Nanobody variants against a bacterial glyceraldehyde-3-phosphate dehydrogenase

The target is bacterial glyceraldehyde-3-phosphate dehydrogenase 1: MFSQRDPAAIPWRSAGVDVVIEATGLFTEKAKAMAHITHGGAKRVIISAPAKDDDITIVMGVNDAQYDPVRHQVVSNGSCTTNGLAPAAQVLHQTFGIEHGLMNTTHAYTNSQALHDQPEKDLRGARAAAVSIVPYSSGAAKAIGKVIPELDGRMTGYSLRVPVPVVSIVDLTVNLQREATAEDINAAFRAAAASGPLQGILGYSDQPLVSSDYRGDPRSSIIDGLSTLVIGGKMVKILAWYDNEWGFSNRLIDLALLMEKRGL

The starting binder is a 119-residue nanobody: QVQLQESGGGLVQAGGSLRLSCAASGFTFRYYVMGWYRQAPGKEREFVAWINVKGYTTYADSVKGRFTISRDNAKNTVYLQMNSLKPEDTAVYYCARFGIEGGRLRKYWGQGTQVTVSS

Predicted complex (target, then binder):
């Protein structure tokens, strides 16, 4: 990642770079990210964050079949949380139908937080990450509609930042359209993890593991099968682990390779 | 220091089979997506196959069904089993390791191994 803040000053063409990963957080709008192409000479840009007016938002394994190199030059990979959520939501929706959902991600602290209290504009965000549980707003659940259109407007959620340096967990509660037992739900996740478009992206575990056991796991979402709850046949809670840095980085590689395969 | 050493290339008759190997060192192999590319004389280097850290595979359309990429994390080795070889498969085959570095997808290459398919 280049430390240059002005995309027009980066000489991508003369460096032979075809796909640029925009990870600064400063250029999450298509018009600003396009400078890598129009002035820097890159062929494509991936925004490694939620984006405005991107040509398409892609979560690998969920909607990557829709990537079209003719139409899509600036592509968002969403957030790490959306990548952790969307594979699980896809399986639940395709198999049982999701009416509505509320997501919490219990999230490792990030570089946006200080390890010690310091002045910031967001009073809760100013609190030391190593000692506090901090509620954070998150658009990740609302963004699901960009990758699973049938769920647009049907999910929301937030983040609870905790004093854990790595690995996060999606805590998703949904109301299903069809009745299911916990066994039915876990079977659907095992099947999706074993074969098909989510192989290598979605995981399933029935072992009594905790966050530190998932450090360095490259998958986007690993279902904790021992924690699946159902009440009333239709209200479901699932937990899905993800290494919020390593899993997301692997999806960025996967997306860049997809774009190369489909044509630059 | 990323090091990739391909082997197993050679001359083979059309319809035959060949297995390429790529021994990797200088990084934690099991954490990286690995791949194979090839370059025919006078042509650009082209994608053949990728394998992610959990074994999910992706192939170029021209080789799907004939080539199989695999990995052995205990041996830090990625393989390409090539069956039903055609003269069009003649190329130098390169092992690749992928990463994100300096705002781009970085490919680390081996030295290549020649595969020649005679009719």
């Amino acid at each position: 990642m280049f430390s240059q803040r002005d995309p027009a000053a980066i000489p991508w063409r003369s460096a032979g770079v075809d796909v640029v990963i925009e990870a600064t957080g400063l250029f999450t709008e298509k018009a600003k990210a396009m400078a890598h192409i129009t002035h820097g000479g890159a062929k494509r840009v991936i925004i490694s964050a939620p984006a405005k007016d991107d040509d398409i938002t892609i979560v690998m394994g969920v909607n990557d079949a829709q990537y079209d190199p003719v139409r899509h030059q600036v592509v968002s990979n969403g957030s790490c949380t959306t990548n952790g959520l969307a594979p699980a939501a896809q399986v639940l929706h395709q198999t049982f139908g999701i009416e509505h959902g509320l997501m919490n991600t219990t999230h490792a602290y990030t570089n946006s937080q200080a390890l010690h209290d310091q002045p910031e504009k967001d009073l809760r965000g100013a609190r030391a990450a190593a000692v506090s549980i901090v509620p954070y707003s998150s658009g990740a659940a609302k963004a699901i509609g960009k990758v699973i259109p049938e769920l647009d407007g049907r999910m929301t959620g937030y983040s609870l930042r905790v004093p854990v340096p790595v690995v996060s967990i999606v805590d998703l509660t949904v109301n299903l359209q069809r009745e299911a037992t916990a066994e039915d739900i876990n079977a659907a996740f095992r099947a999706a993890a074993a074969s098909g478009p989510l192989q290598g992206i979605l995981g399933y575990s029935d072992q009594p593991l905790v966050s530190s056991d998932y450090r360095g796991d490259p998958r986007s979402s690993i279902i904790d099968g021992l924690s699946t709850l159902v009440i009333g046949g239709k209200m479901v809670k699932i937990l899905a682990w993800y290494d919020n840095e390593w899993g997301f980085s692997n999806r960025l590689i996967d997306l860049a390779l997809l774009m190369e395969k489909r044509g630059l | 220091q990323v090091q990739l050493q391909e082997s197993g290339g050679g001359l083979v008759q059309a319809g035959g089979s060949l297995r390429l190997s790529c021994a990797a060192s200088g990084f934690t192999f099991r954490y990286y997506v690995m791949g194979w590319y090839r370059q025919a004389p006078g042509k650009e280097r082209e994608f053949v196959a990728w394998i992610n850290v959990k074994g999910y595979t992706t192939y170029a359309d021209s080789v799907k069904g004939r080539f199989t990429i695999s990995r052995d994390n205990a041996k830090n080795t990625v393989y390409l089993q090539m069956n039903s070889l055609k003269p069009e498969d003649t190329a130098v085959y390169y092992c690749a390791r992928f990463g994100i570095e300096g705002g781009r997808l970085r490919k680390y290459w081996g030295q290549g191994t020649q595969v020649t398919v005679s009719s």

Residues are numbered sequentially along each chain, without an antibody numbering scheme. All structures and binding effects here are predictions, and experiments might disagree.

The site centres on a target helix running from Trp246 to Lys261, with a hydrophobic patch around Ile253 and Leu257. On one side, the nanobody's CDR2 reaches target loops at Gln199 and Pro218. On the other, CDR3 lies against the target strand bearing Ile21. Each design is compared with the parent sequence, meaning the best one so far.

The Y31M design, in CDR1, is predicted to bind on a par with the parent sequence. Binder Tyr31 rests against target Trp246, and methionine keeps that contact while also reaching target Gly216. Elsewhere, binder Leu105 loses its contact with target Leu257, so gain and loss may cancel. Tyr31 stays.

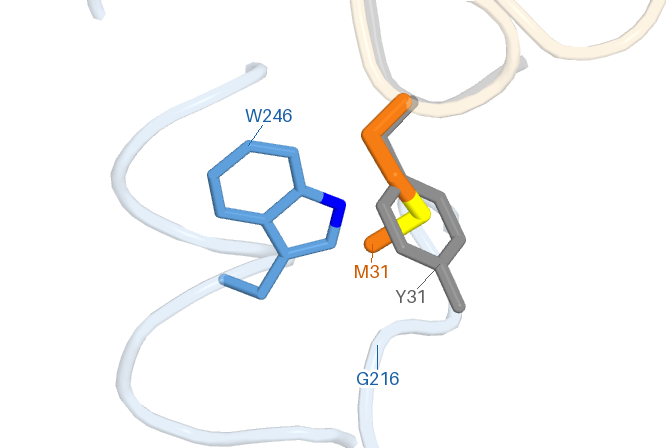
Y31M beside target Gly216 and Trp246, with the old side chain in gray, the new one in orange and target residues in blue. Dashes in these pictures mark polar contacts in a single prediction; the text follows the consensus of the predictions, so the two can differ.

Set against the parent sequence, V53W in CDR2 gives weaker predicted binding. Binder Val53 sits against target Pro218, whereas the tryptophan design cannot be placed reliably. The indole may be too bulky beside this loop, though there are no dependable contacts to check that against. Valine is kept.

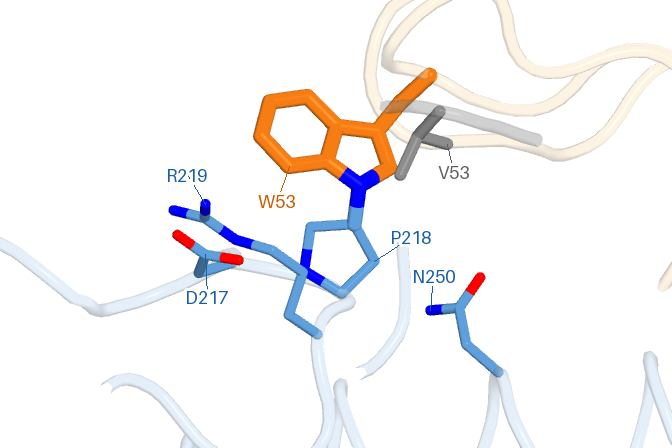
V53W with target Asp217, Pro218, Arg219 and Asn250.

The expected effect of E101M, in CDR3, is that binding gets weaker. Binder Glu101 only grazes target Met1, and with methionine the modelled placement is uncertain. So marginal a contact does not explain the loss. The parent sequence keeps its glutamate.

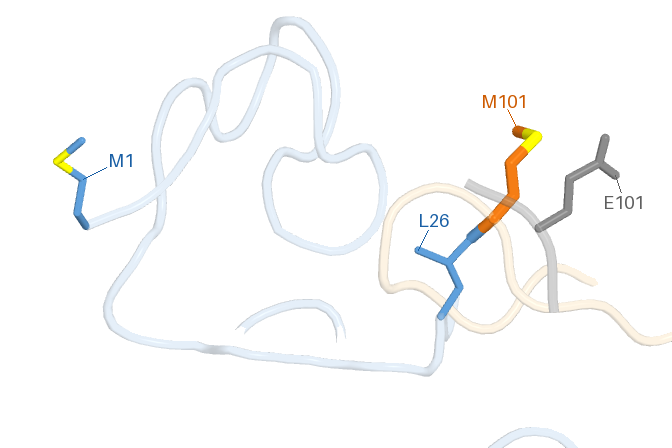
E101M with target Met1 and Leu26.

With G99P in place in CDR3, predicted binding falls. Binder Gly99 hardly reaches target Ile253, and the proline design yields no trustworthy arrangement. Glycine allows backbone angles that proline forbids, so the loop may need that freedom to lie against the target. Gly99 remains.

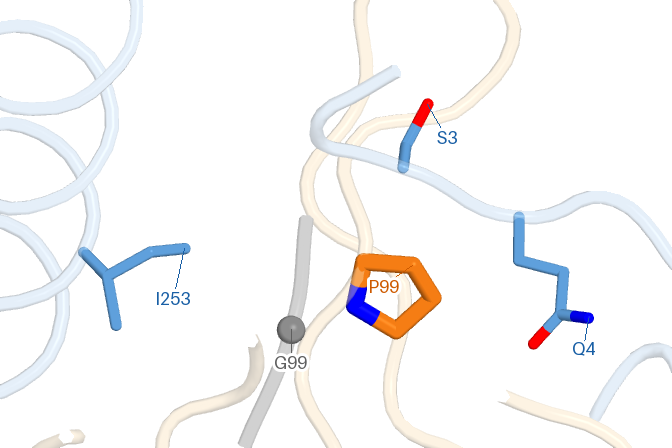
G99P with target Ser3, Gln4 and Ile253.

The Y31N design is expected to bind more strongly than the parent sequence. Asparagine lies against target Trp246, as tyrosine and methionine both do, so the contacts leave the gain unexplained. Perhaps a smaller, polar side chain is easier to accommodate at this end of the helix. Y31N is carried forward.

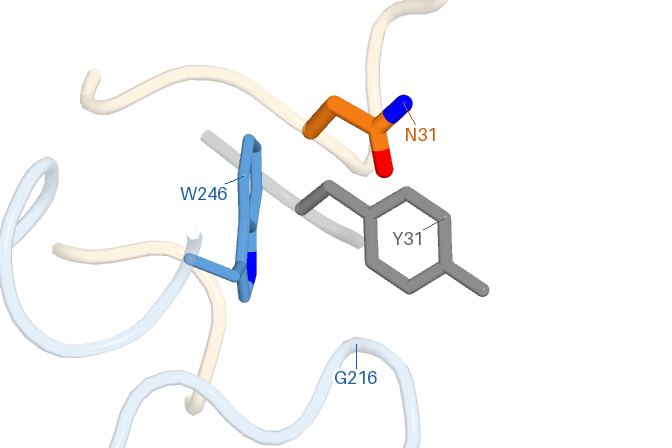
Y31N with target Gly216 and Trp246.

Compared with that new parent sequence, V33Y in CDR1 comes out far better in predicted binding. Binder Val33 contacts only target Ile253. Tyrosine spreads across target Ile253, Asp254 and Leu257, and hydrogen-bonds to Asp254 and the backbone of Asn250. The gain plausibly comes from matching both aspects of the helix, with a ring to cover its hydrophobic patch and a hydroxyl to meet the polar groups alongside. V33Y joins the parent sequence.

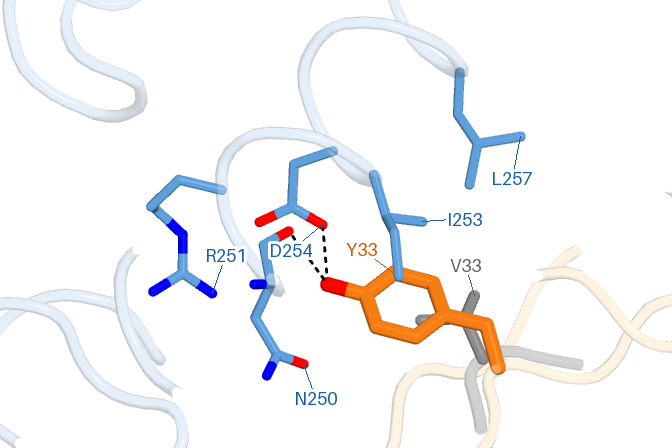
V33Y with target Asn250, Arg251, Ile253, Asp254 and Leu257.

The computed effect of G102E, in CDR3, is that binding gets neither stronger nor weaker. Binder Gly102 brushes target Met1 and Trp12, and glutamate only skims Trp12. The added carboxylate finds no partner, which fits a position on the fringe of the interface. Glycine stays.

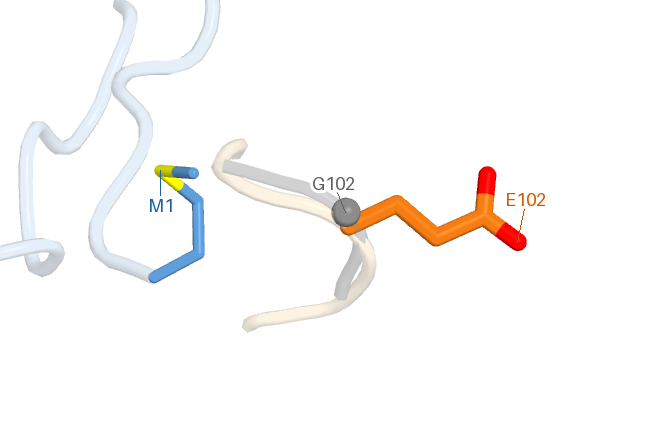
G102E with target Met1.

With I100F in place in CDR3, modelled binding drops. Binder Ile100 nestles among target Ile21, Leu252 and Ile253, between strand and helix. Phenylalanine meets the same residues, but the nanobody shifts, and binder Trp50 and Leu105 lose their packing against target Lys261 and Leu257, respectively. The larger ring seems to fit only at a cost to the rest of the interface, and Ile100 is retained.

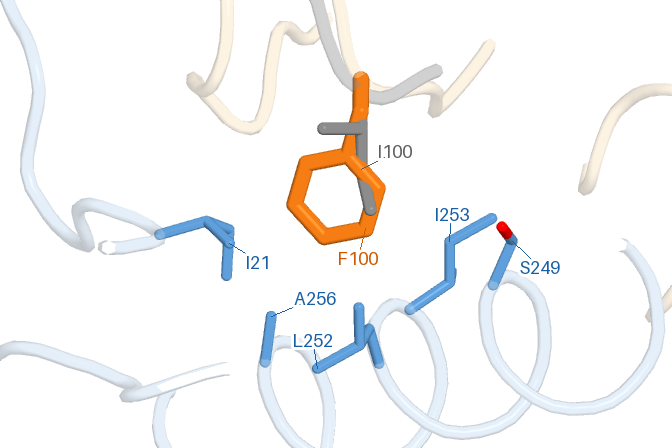
I100F with target Ile21, Ser249, Leu252, Ile253 and Ala256.

The Y33T design is predicted to bind more weakly than the parent sequence. Threonine makes only glancing contact with target Asn250, Ile253 and Leu257, and the tyrosine's hydrogen bonds are gone. It still offers a hydroxyl, but probably on too short a side chain to reach the same partners. Tyr33 stays.

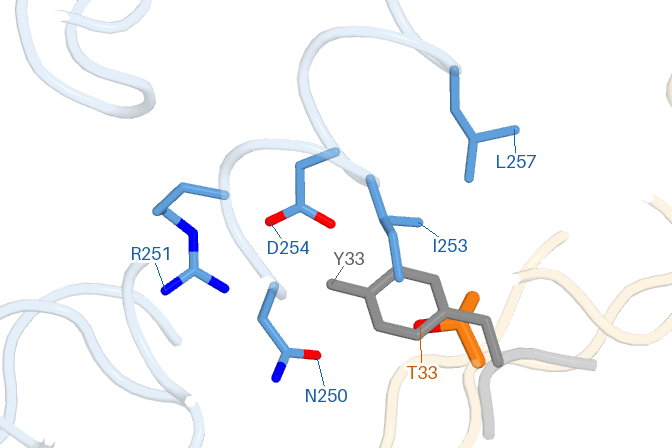
Y33T with target Asn250, Arg251, Ile253, Asp254 and Leu257.

Relative to the parent sequence, K107G in CDR3 is computed to bind far more weakly. Binder Lys107 forms a salt bridge with target Glu260, while glycine makes no lasting contact and the nanobody changes position. The charge pair probably anchors this end of the loop, although extra backbone flexibility from glycine could add to the loss. Lysine is kept.

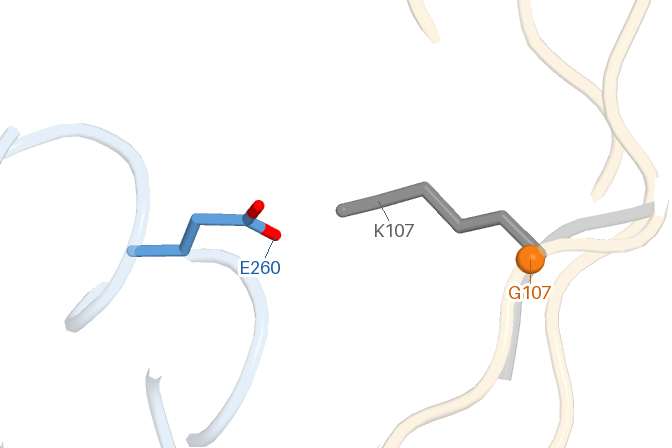
K107G with target Glu260.

The predicted effect of F98I, in CDR3, is that binding gets stronger. Both side chains lean on target Leu257, and the new contacts appear elsewhere, as binder Tyr37 and Trp50 now pack against target Glu260. The smaller isoleucine may let this face of the nanobody settle more closely onto the helix. F98I is carried forward.

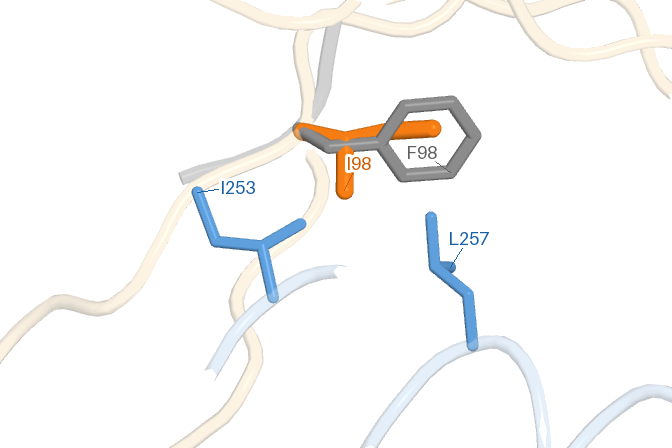
F98I with target Ile253 and Leu257.

With Y33S in place, predicted binding falls steeply. Serine gives up the tyrosine's hydrogen bonds and packing, leaving a faint touch on target Ile253. Binder Trp50 also loses its packing against target Glu260 and Lys261. As with valine and threonine, a short side chain seems unable to span the gap to the helix. The parent sequence keeps Tyr33.

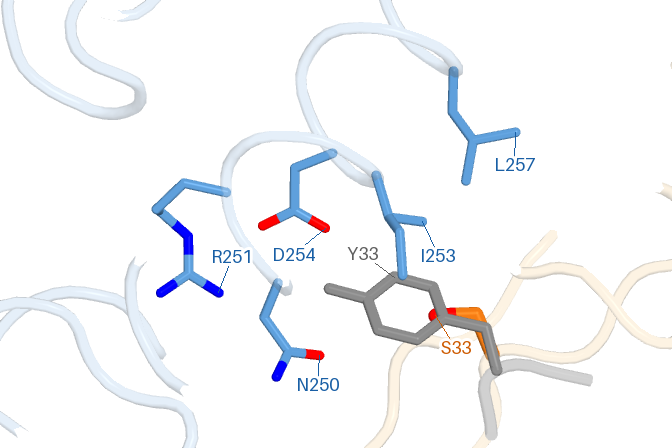
Y33S with target Asn250, Arg251, Ile253, Asp254 and Leu257.

The L105M design, in CDR3, is expected to bind about as well as the parent sequence. In that parent, binder Leu105 contacts target Ala256 and shares a backbone hydrogen bond with target Val19. Methionine preserves both and adds packing against target Val19, Ile253 and Leu257. The wider contact brings no clear benefit, perhaps because ordering a flexible side chain has its own cost. Leucine remains.

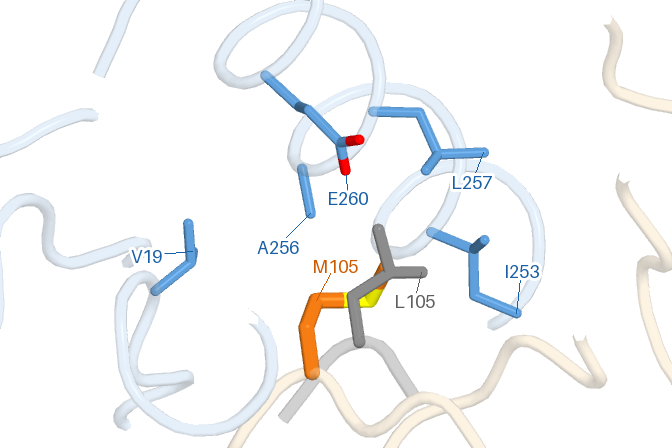
L105M with target Val19, Ile253, Ala256, Leu257 and Glu260.

Next to the parent sequence, Y59E in CDR2 is equivalent in predicted binding. Binder Tyr59 scarcely meets target Lys261 in this background, and the same goes for glutamate. An opposite charge nearby does not guarantee a salt bridge, and none appears here. The substitution is not carried forward.

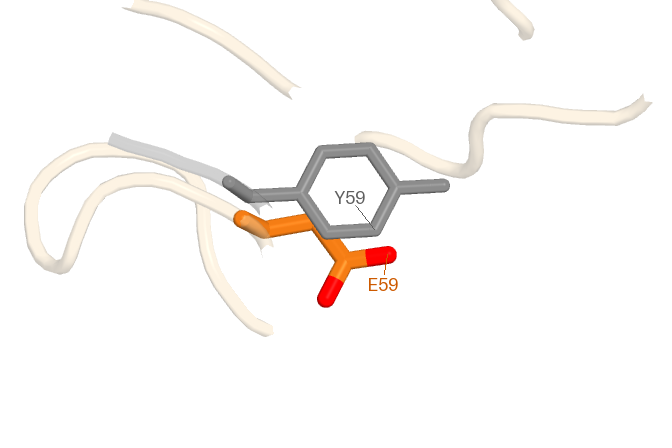
Y59E on the binder, with no target residue close enough to be drawn.

The best design overall combines Y31N, V33Y and F98I. Its interface is modelled with confidence, and it is predicted to bind far better than the starting nanobody.

Its sequence is: QVQLQESGGGLVQAGGSLRLSCAASGFTFRNYYMGWYRQAPGKEREFVAWINVKGYTTYADSVKGRFTISRDNAKNTVYLQMNSLKPEDTAVYYCARIGIEGGRLRKYWGQGTQVTVSS

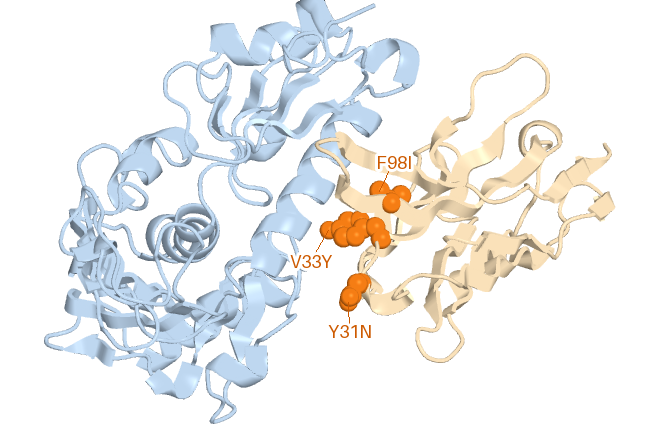
The whole final complex, with the target in pale blue, the binder in pale orange and the side chains that differ from the start as orange spheres.

Against this target, the predictions favor a binder that covers the hydrophobic face of the helix and pairs with the polar groups around it. Binder position 33 does best with tyrosine, which lies over target Ile253 and Leu257 while hydrogen-bonding to Asn250 and Asp254. Position 107 favors lysine opposite target Glu260. Isoleucine is preferred to phenylalanine at both 98 and 100, and asparagine is the best of the residues tried at 31. Binder Tyr37, Phe47 and Trp50 meet the helix around target Glu260 and Lys261, and the backbones of binder Gly103 and Leu105 pair with the target strand, although no design isolates these contributions.

The predictions argue against short side chains at binder position 33, glycine at 107, tryptophan at 53, proline at 99 and methionine at 101. Glutamate at 59 or 102 and methionine at 105 are tolerated without improving predicted binding, so an added charge or a wider contact is not enough in itself.